Scientist: What is the target, and where does the binder sit?

Colleague: It is a DUF4219 domain-containing protein from the spider Araneus ventricosus, possibly just one domain of it. The site is mostly helical, with a short strand and some loops. Whether a swap strengthens, weakens or maintains binding is computed rather than measured, as are all the structures.

Scientist: Here is the target sequence: MEFRAHVDKLLGASNWSKWKRQVELLLRHHDVRELISGDRVCPVLAEDATPEVTVLYEKSRKSFMKDDSLAQLALVGSMDDANVELTATCDSATSIWEKLLSVYEQSLTSRLAHGAVFPE

And this is the starting minibinder, 90 residues long: MSEIEKALEEAKKEVEGLSPEELRKNGKKLFKHFFLMLLKAPEEESFDIEIKTEGDLVTVKINGDEITMPKEVFLFGAKQYRQYLKKKAQ

Backbone model:
Amino acid sequence: MEFRAHVDKLLGASNWSKWKRQVELLLRHHDVRELISGDRVCPVLAEDATPEVTVLYEKSRKSFMKDDSLAQLALVGSMDDANVELTATCDSATSIWEKLLSVYEQSLTSRLAHGAVFPE
Amino acid sequence: MSEIEKALEEAKKEVEGLSPEELRKNGKKLFKHFFLMLLKAPEEESFDIEIKTEGDLVTVKINGDEITMPKEVFLFGAKQYRQYLKKKAQ
């Protein structure tokens, strides 16, 4: 597998949209997009799992952890110090992504709601 | 030259020229090298990253600094870096 990116650092709202697009295009190419969207989740070992199911689980979990670590590096590595601090308590690529959405897209949503009359 | 850059150059020399078999035996040196690359990355205005997986080896290149390490060293290093960031943010 090969993964290559050049991403300008996320500075904040001023370049959020550009940064988000760069990251999404990059992660789409490497099957990690579903990790940050939450559509792909960490496997859970079934209660009463057989030895065969346990082996499949371990393989799937290792693959998930590798891809999640890669996604976390790509996200955090392309942030400035303030955004690294903002997301420092997040434990997964999904949680980092959701935190950024809540800050930057909630801020945009808040401005639209505050400054606009809803059409009816 | 920052103290991180000096430490990185020293760590790079410790693992320079290691064969794939020797990489599997030198996890502590490789972790040190990888972790220093991660500590240095925020000093740059952009982030260039390349990751290549070949069997049980992972090659990571960040802003021109390169390391090849066992997959388990990569996973451990990434986890330790995130824990470091959590402590820094408290």
């Amino acid at each position: 597998m090969e993964f290559r990116a050049h991403v300008d650092k996320l500075l904040g709202a001023s370049n959020w949209s550009k940064w988000k697009r760069q990251v999404e295009l990059l992660l789409r190419h490497h099957d990690v997009r579903e990790l940050i969207s939450g559509d792909r989740v960490c496997p859970v070992l079934a209660e009463d799992a057989t030895p065969e199911v346990t082996v499949l689980y371990e393989k799937s979990r290792k693959s998930f952890m590798k891809d999640d670590s890669l996604a976390q590096l790509a996200l955090v590595g392309s942030m400035d110090d303030a955004n690294v601090e903002l997301t420092a308590t997040c434990d997964s690529a999904t949680s980092i992504w959701e935190k950024l959405l809540s800050v930057y897209e909630q801020s945009l949503t808040s401005r639209l709601a505050h400054g606009a009359v809803f059409p009816e | 030259m920052s103290e991180i850059e000096k430490a990185l150059e020293e760590a790079k020399k410790e693992v320079e020229g290691l064969s794939p078999e020797e990489l599997r035996k030198n996890g502590k040196k490789l972790f040190k090298h990888f972790f220093l690359m991660l500590l240095k990355a925020p000093e740059e205005e952009s982030f260039d990253i390349e990751i290549k997986t070949e069997g049980d080896l992972v090659t990571v290149k960040i802003n021109g600094d390169e390391i090849t390490m066992p997959k388990e060293v990569f996973l451990f290093g990434a986890k330790q870096y995130r824990q470091y960031l959590k402590k820094k943010a408290q």

We compare each design with the incumbent, the best so far. What about A89E? That alanine, in the binder's fourth helix, rests against target E85.

Colleague: It is expected to hurt. The design has no reliable pose, but repulsion between the new glutamate and target E85 is a plausible cause.

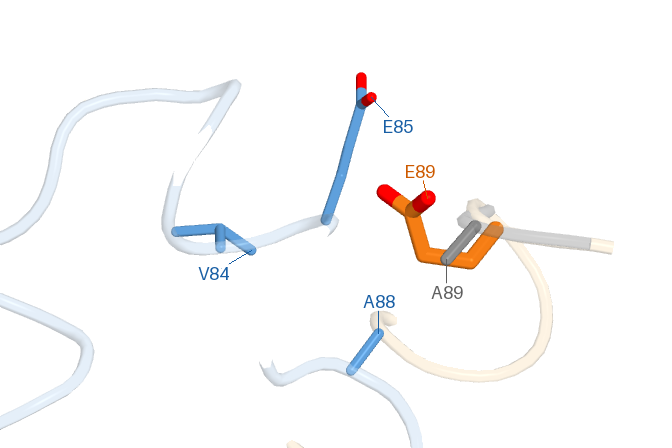
A89E near target V84, E85 and A88, with the old side chain gray, the new one orange and target residues blue. Only one of the repeated predictions is pictured each time, with dashes for its possible hydrogen bonds; the text counts only contacts that most of the models share.

Scientist: And F47Q? Binder F47, in the first strand, pairs its backbone with target V7 and lies against target G77 and S78.

Colleague: That is predicted to destabilize the complex severely. No dependable pose emerges, though a polar, flexible glutamine probably cannot replace the ring's broad nonpolar surface.

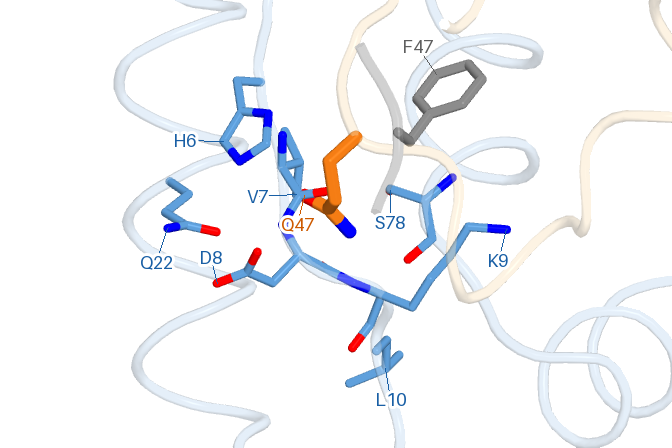
F47Q laid onto the earlier design's pose, near target V7, K9 and S78.

Scientist: What if F47V replaces that same ring?

Colleague: Valine is predicted to impair binding too, though less drastically. Its placement is uncertain. It keeps the hydrophobic character but may be too short.

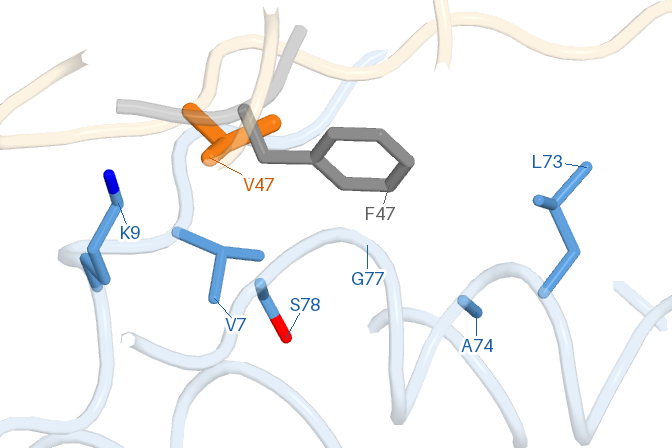
F47V beside target V7, G77 and S78.

Scientist: Along that strand, binder I49 touches target F3 and pairs backbones with target A5. How does I49Q fare?

Colleague: It is expected to hurt badly. Without a trustworthy pose, I can only infer that the amide is costly to bury where a hydrocarbon sat.

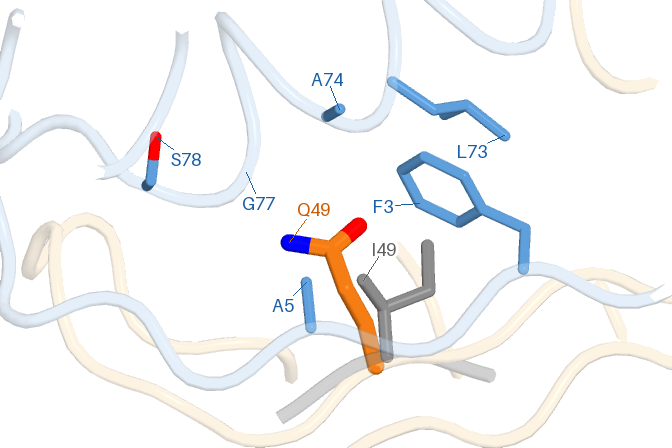
I49Q laid onto the earlier design's pose, near target F3, A5 and L73.

Scientist: Take L75Y, in the fourth helix, where the leucine leans on target K66.

Colleague: Predicted binding is about the same. Tyrosine still meets target K66. Elsewhere, binder L85 gains target V76, while binder L38 and I51 lose target L73 and L70, respectively. These shifts may offset each other.

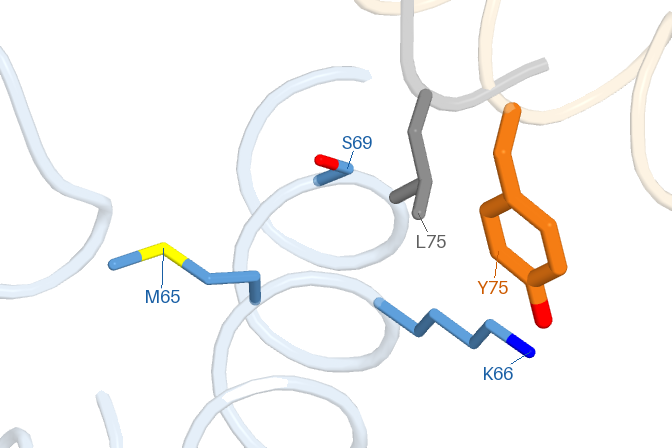
L75Y beside target M65, K66 and S69.

Scientist: Binder A78, in the same helix, only grazes target S69. What does A78G do?

Colleague: It is expected to make little difference, so the start remains the incumbent. Glycine has no lasting target contact, and binder L75 loses target K66. The alanine's methyl probably contributes little here.

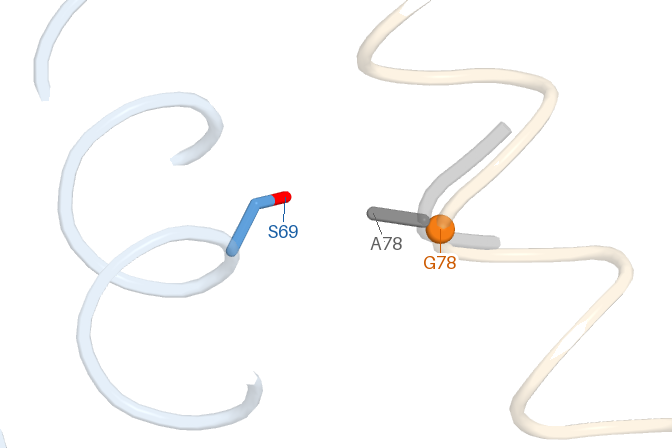
A78G beside target S69.

Scientist: How about L75I, again replacing the leucine against target K66?

Colleague: This is predicted to improve binding, and it becomes the incumbent. Isoleucine touches target M65 as well as K66. Binder K71 reaches target K62, binder E72 forms a salt bridge with that lysine, and binder F74 meets target K66, although contacts with target K9 and F3 drop away. Branching nearer the backbone may seat this helix more snugly.

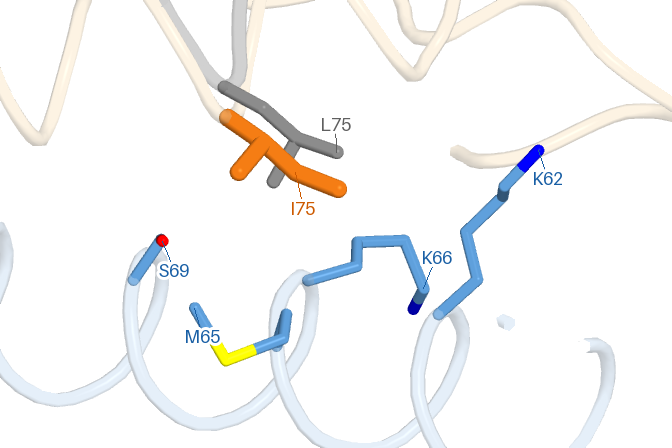
L75I beside target K62, M65 and K66.

Scientist: Binder F47 now covers target L73, A74, G77 and S78. What does F47V do in this setting?

Colleague: It is predicted to destabilize the complex. Valine keeps the backbone bond to target V7 but loses all the ring's packing. Binder F34 picks up target L73, apparently without making up the difference.

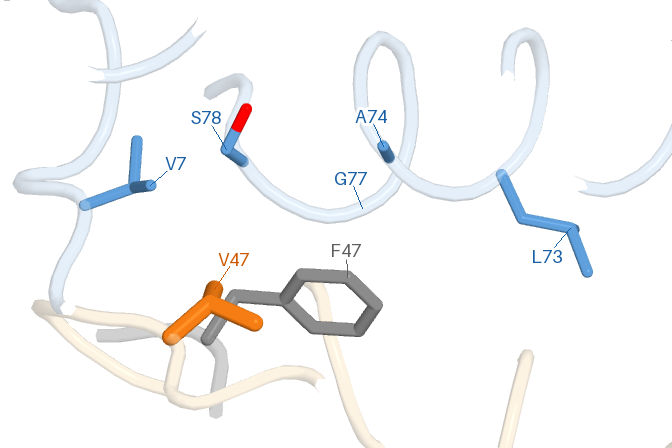
F47V beside target L73, A74, G77 and S78.

Scientist: Its neighbor S46 just brushes target H6, V7 and D8. What about S46N?

Colleague: Binding is predicted to stay much as it is, so serine remains. Asparagine settles against target H6, but that contact seems to add little.

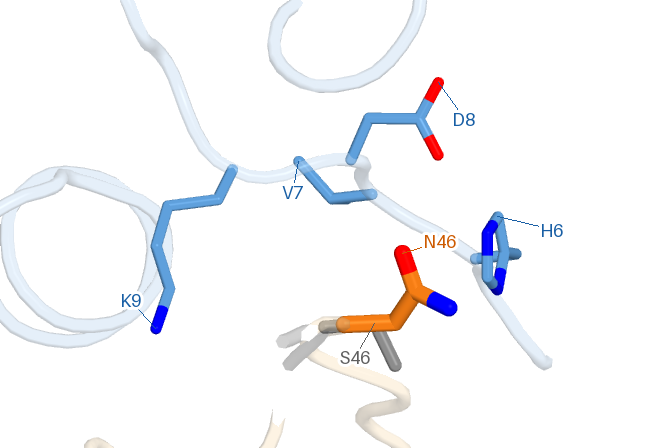
S46N beside target H6, V7 and D8.

Scientist: Consider I49K. In the incumbent, the isoleucine rests on target A5 and pairs with its backbone.

Colleague: Lysine is predicted to impair binding greatly. The pose is unresolved, but as with glutamine, the likely trouble is a polar group in nonpolar surroundings, this time carrying a charge.

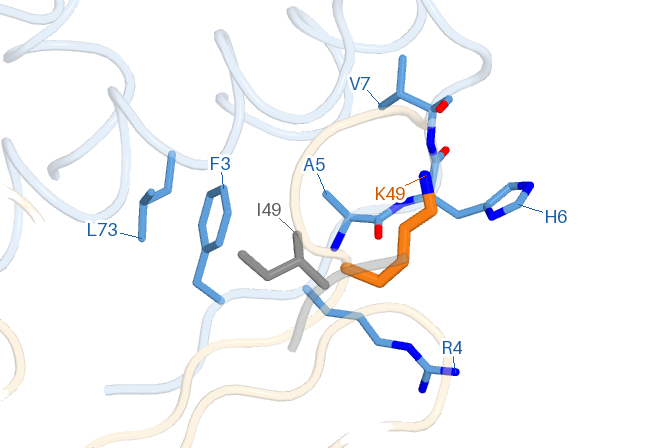
I49K laid onto the earlier design's pose, near target F3, A5 and L73.

Scientist: And I49L, at that same contact with target A5?

Colleague: That is expected to help, and it is carried forward. Leucine gives up the target A5 contacts and lies against target A74, while binder I51 gains a backbone hydrogen bond to target H30. Leucine is still hydrophobic, and its different shape may let the strand settle toward the target's helices.

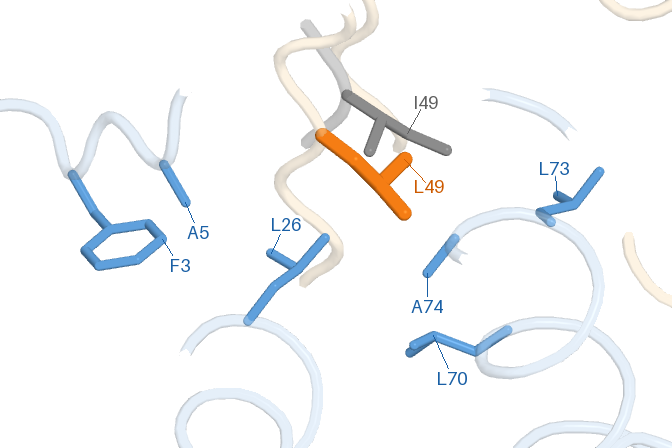
I49L beside target A5, L26 and A74.

Scientist: Next door, binder D48 hydrogen-bonds to target H6. What happens with D48E?

Colleague: The swap is predicted to stabilize the complex and joins the incumbent. Glutamate lies against target H6 in place of that bond, while binder F47 gains target A74 and binder L49 gains target L26. The longer side chain keeps the charge and may give its hydrophobic neighbors freedom to fit better.

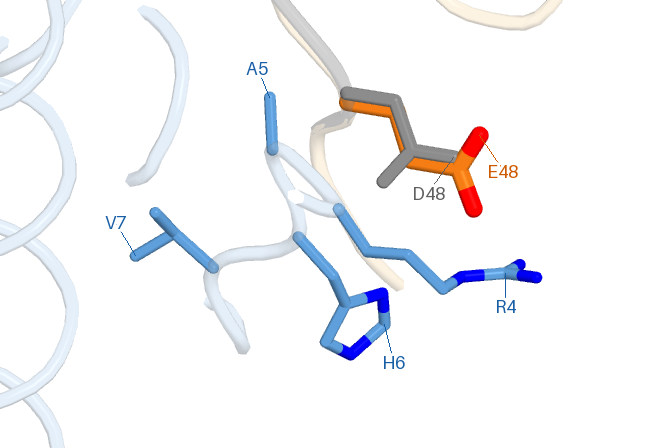
D48E beside target R4, H6 and V7.

Scientist: What about I75Y, where the isoleucine sits against target M65 and K66?

Colleague: It is expected to hurt considerably. Tyrosine loses both and only skims target S69. Binder T53 loses its hydrogen bond to target K66, and binder K71 loses target K62 and K66. Tyrosine is tolerated in place of the starting leucine, so its bulk may be a problem only in this more closely fitted interface.

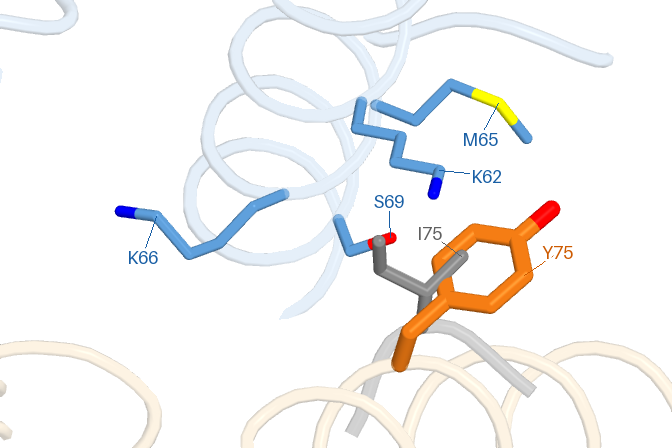
I75Y beside target M65, K66 and S69.

Scientist: Farther along the helix, binder R82 touches target V76 and hydrogen-bonds to target Q72 and the backbone of target T87 and C90. What does R82N do?

Colleague: It is predicted to impair binding sharply. Asparagine retains only the bond to target Q72, and the binder's strand loses contacts with target H6 and H30. Arginine's length and multiple donors are probably needed to reach the carbonyls around the target's loop.

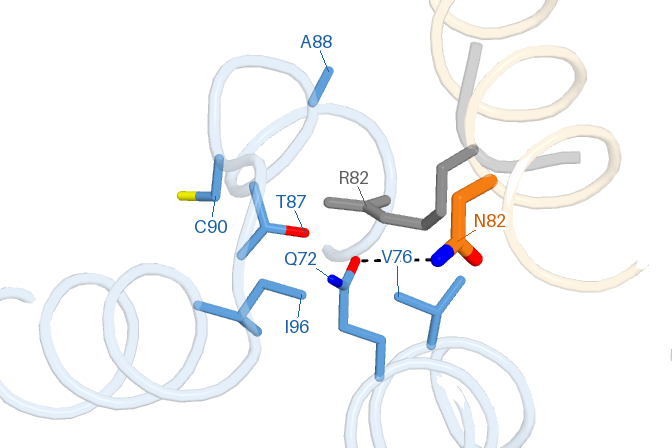
R82N beside target Q72, V76, T87 and C90.

Scientist: Suppose F47H replaces the ring lying over target L73, A74, G77 and S78.

Colleague: Histidine is predicted to destabilize the complex markedly. It touches target K9 and S78 and hydrogen-bonds to the backbone of target G77, but loses target L73, A74 and the pairing with V7. A smaller, more polar ring seems a poor match for this patch.

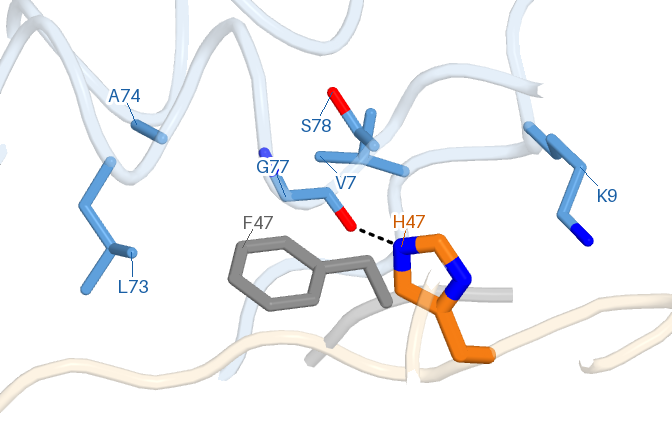
F47H beside target K9, G77 and S78.

Scientist: And F47V on this incumbent, starting from those same contacts?

Colleague: Here it is expected to hurt a great deal. Valine holds only the backbone bond to target V7, and binder L49 loses target L26, among other shifts. Taken together, the swaps at this position suggest that both size and hydrophobicity matter.

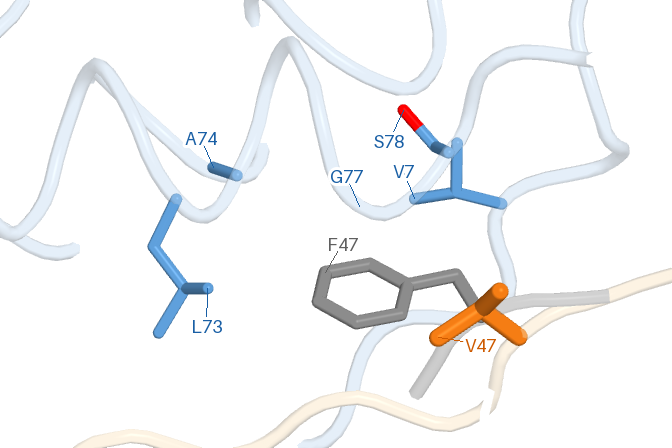
F47V beside target V7, L73, A74 and G77.

Scientist: In the fourth helix, binder F74 spans target K66, S69, L70 and L73. How does F74L fare?

Colleague: Leucine is predicted to impair binding severely. Of those partners it keeps only target K66. It probably cannot cover the helical face as the flat ring does, and new strand contacts with target H6 and H30 do not appear to compensate.

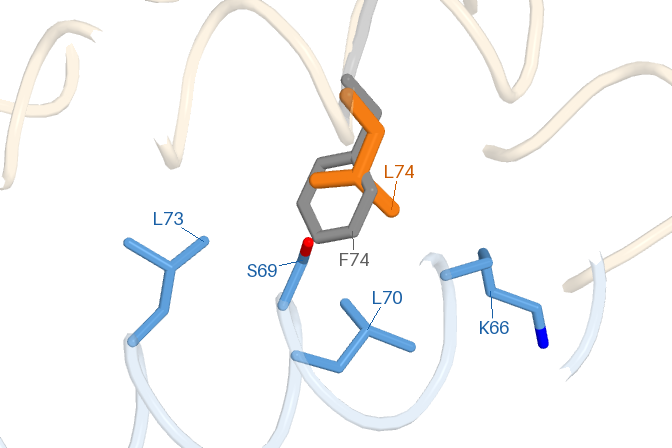
F74L beside target K66, S69, L70 and L73.

Scientist: Binder A78 now touches target L73. What about A78E?

Colleague: This is predicted to improve binding, giving a new incumbent. Glutamate hydrogen-bonds to target S69 and lies against it and target Q72, although binder F74 loses target L73. It likely reaches polar partners that neither alanine nor glycine can engage.

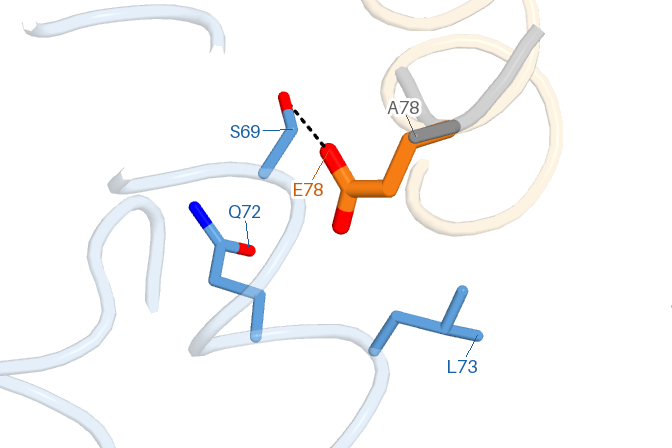
A78E beside target S69, Q72 and L73.

Scientist: Near the helix's end, binder K86 makes only glancing contact with target A88 and T89. What does K86R do?

Colleague: It is expected to be roughly neutral, so lysine stays. Arginine rests on target A88 and hydrogen-bonds to the backbone of target A88 and C90, while binder E78 loses target Q72. The contacts do not clearly explain why the added bonds bring no benefit.

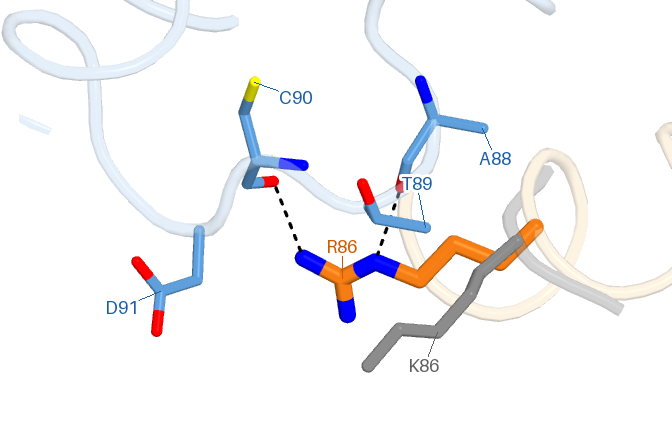
K86R beside target A88, T89 and C90.

Scientist: Which design is best overall?

Colleague: The one carrying L75I, I49L, D48E and A78E, which together are predicted to improve binding greatly over the start. Its sequence is: MSEIEKALEEAKKEVEGLSPEELRKNGKKLFKHFFLMLLKAPEEESFELEIKTEGDLVTVKINGDEITMPKEVFIFGEKQYRQYLKKKAQ

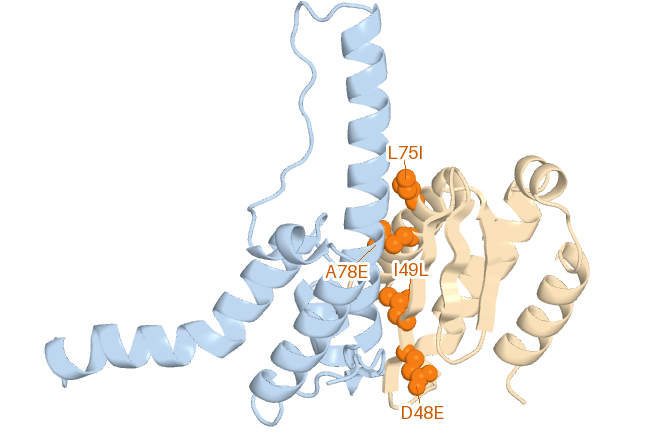
The whole final complex, with the target pale blue, the binder pale orange and side chains that differ from the start as orange spheres.

Scientist: So what does this target want from a binder?

Colleague: The predictions favor a strand and a helix that share the interface. On the binder's strand, they favor a large nonpolar ring at 47, over target L73, A74, G77 and S78, with its backbone paired to target V7. Beside it, they prefer glutamate at 48 against target H6, and leucine at 49 against target L26 and A74.

On the binder's helix, they favor phenylalanine at 74 across target K66, S69 and L70, and compact, branched isoleucine at 75 against target M65 and K66. Farther along, long polar side chains do well: glutamate at 78 for target S69 and Q72, and arginine at 82 for target Q72 and the backbone of target T87 and C90.

In the binder, the predictions argue against smaller or polar residues at 47, polar or charged ones at 49, shorter side chains at 74 or 82, a bulky ring in place of I75, and an acid at 89 facing target E85. Extra contacts alone, as at binder positions 46 and 86, need not improve predicted binding.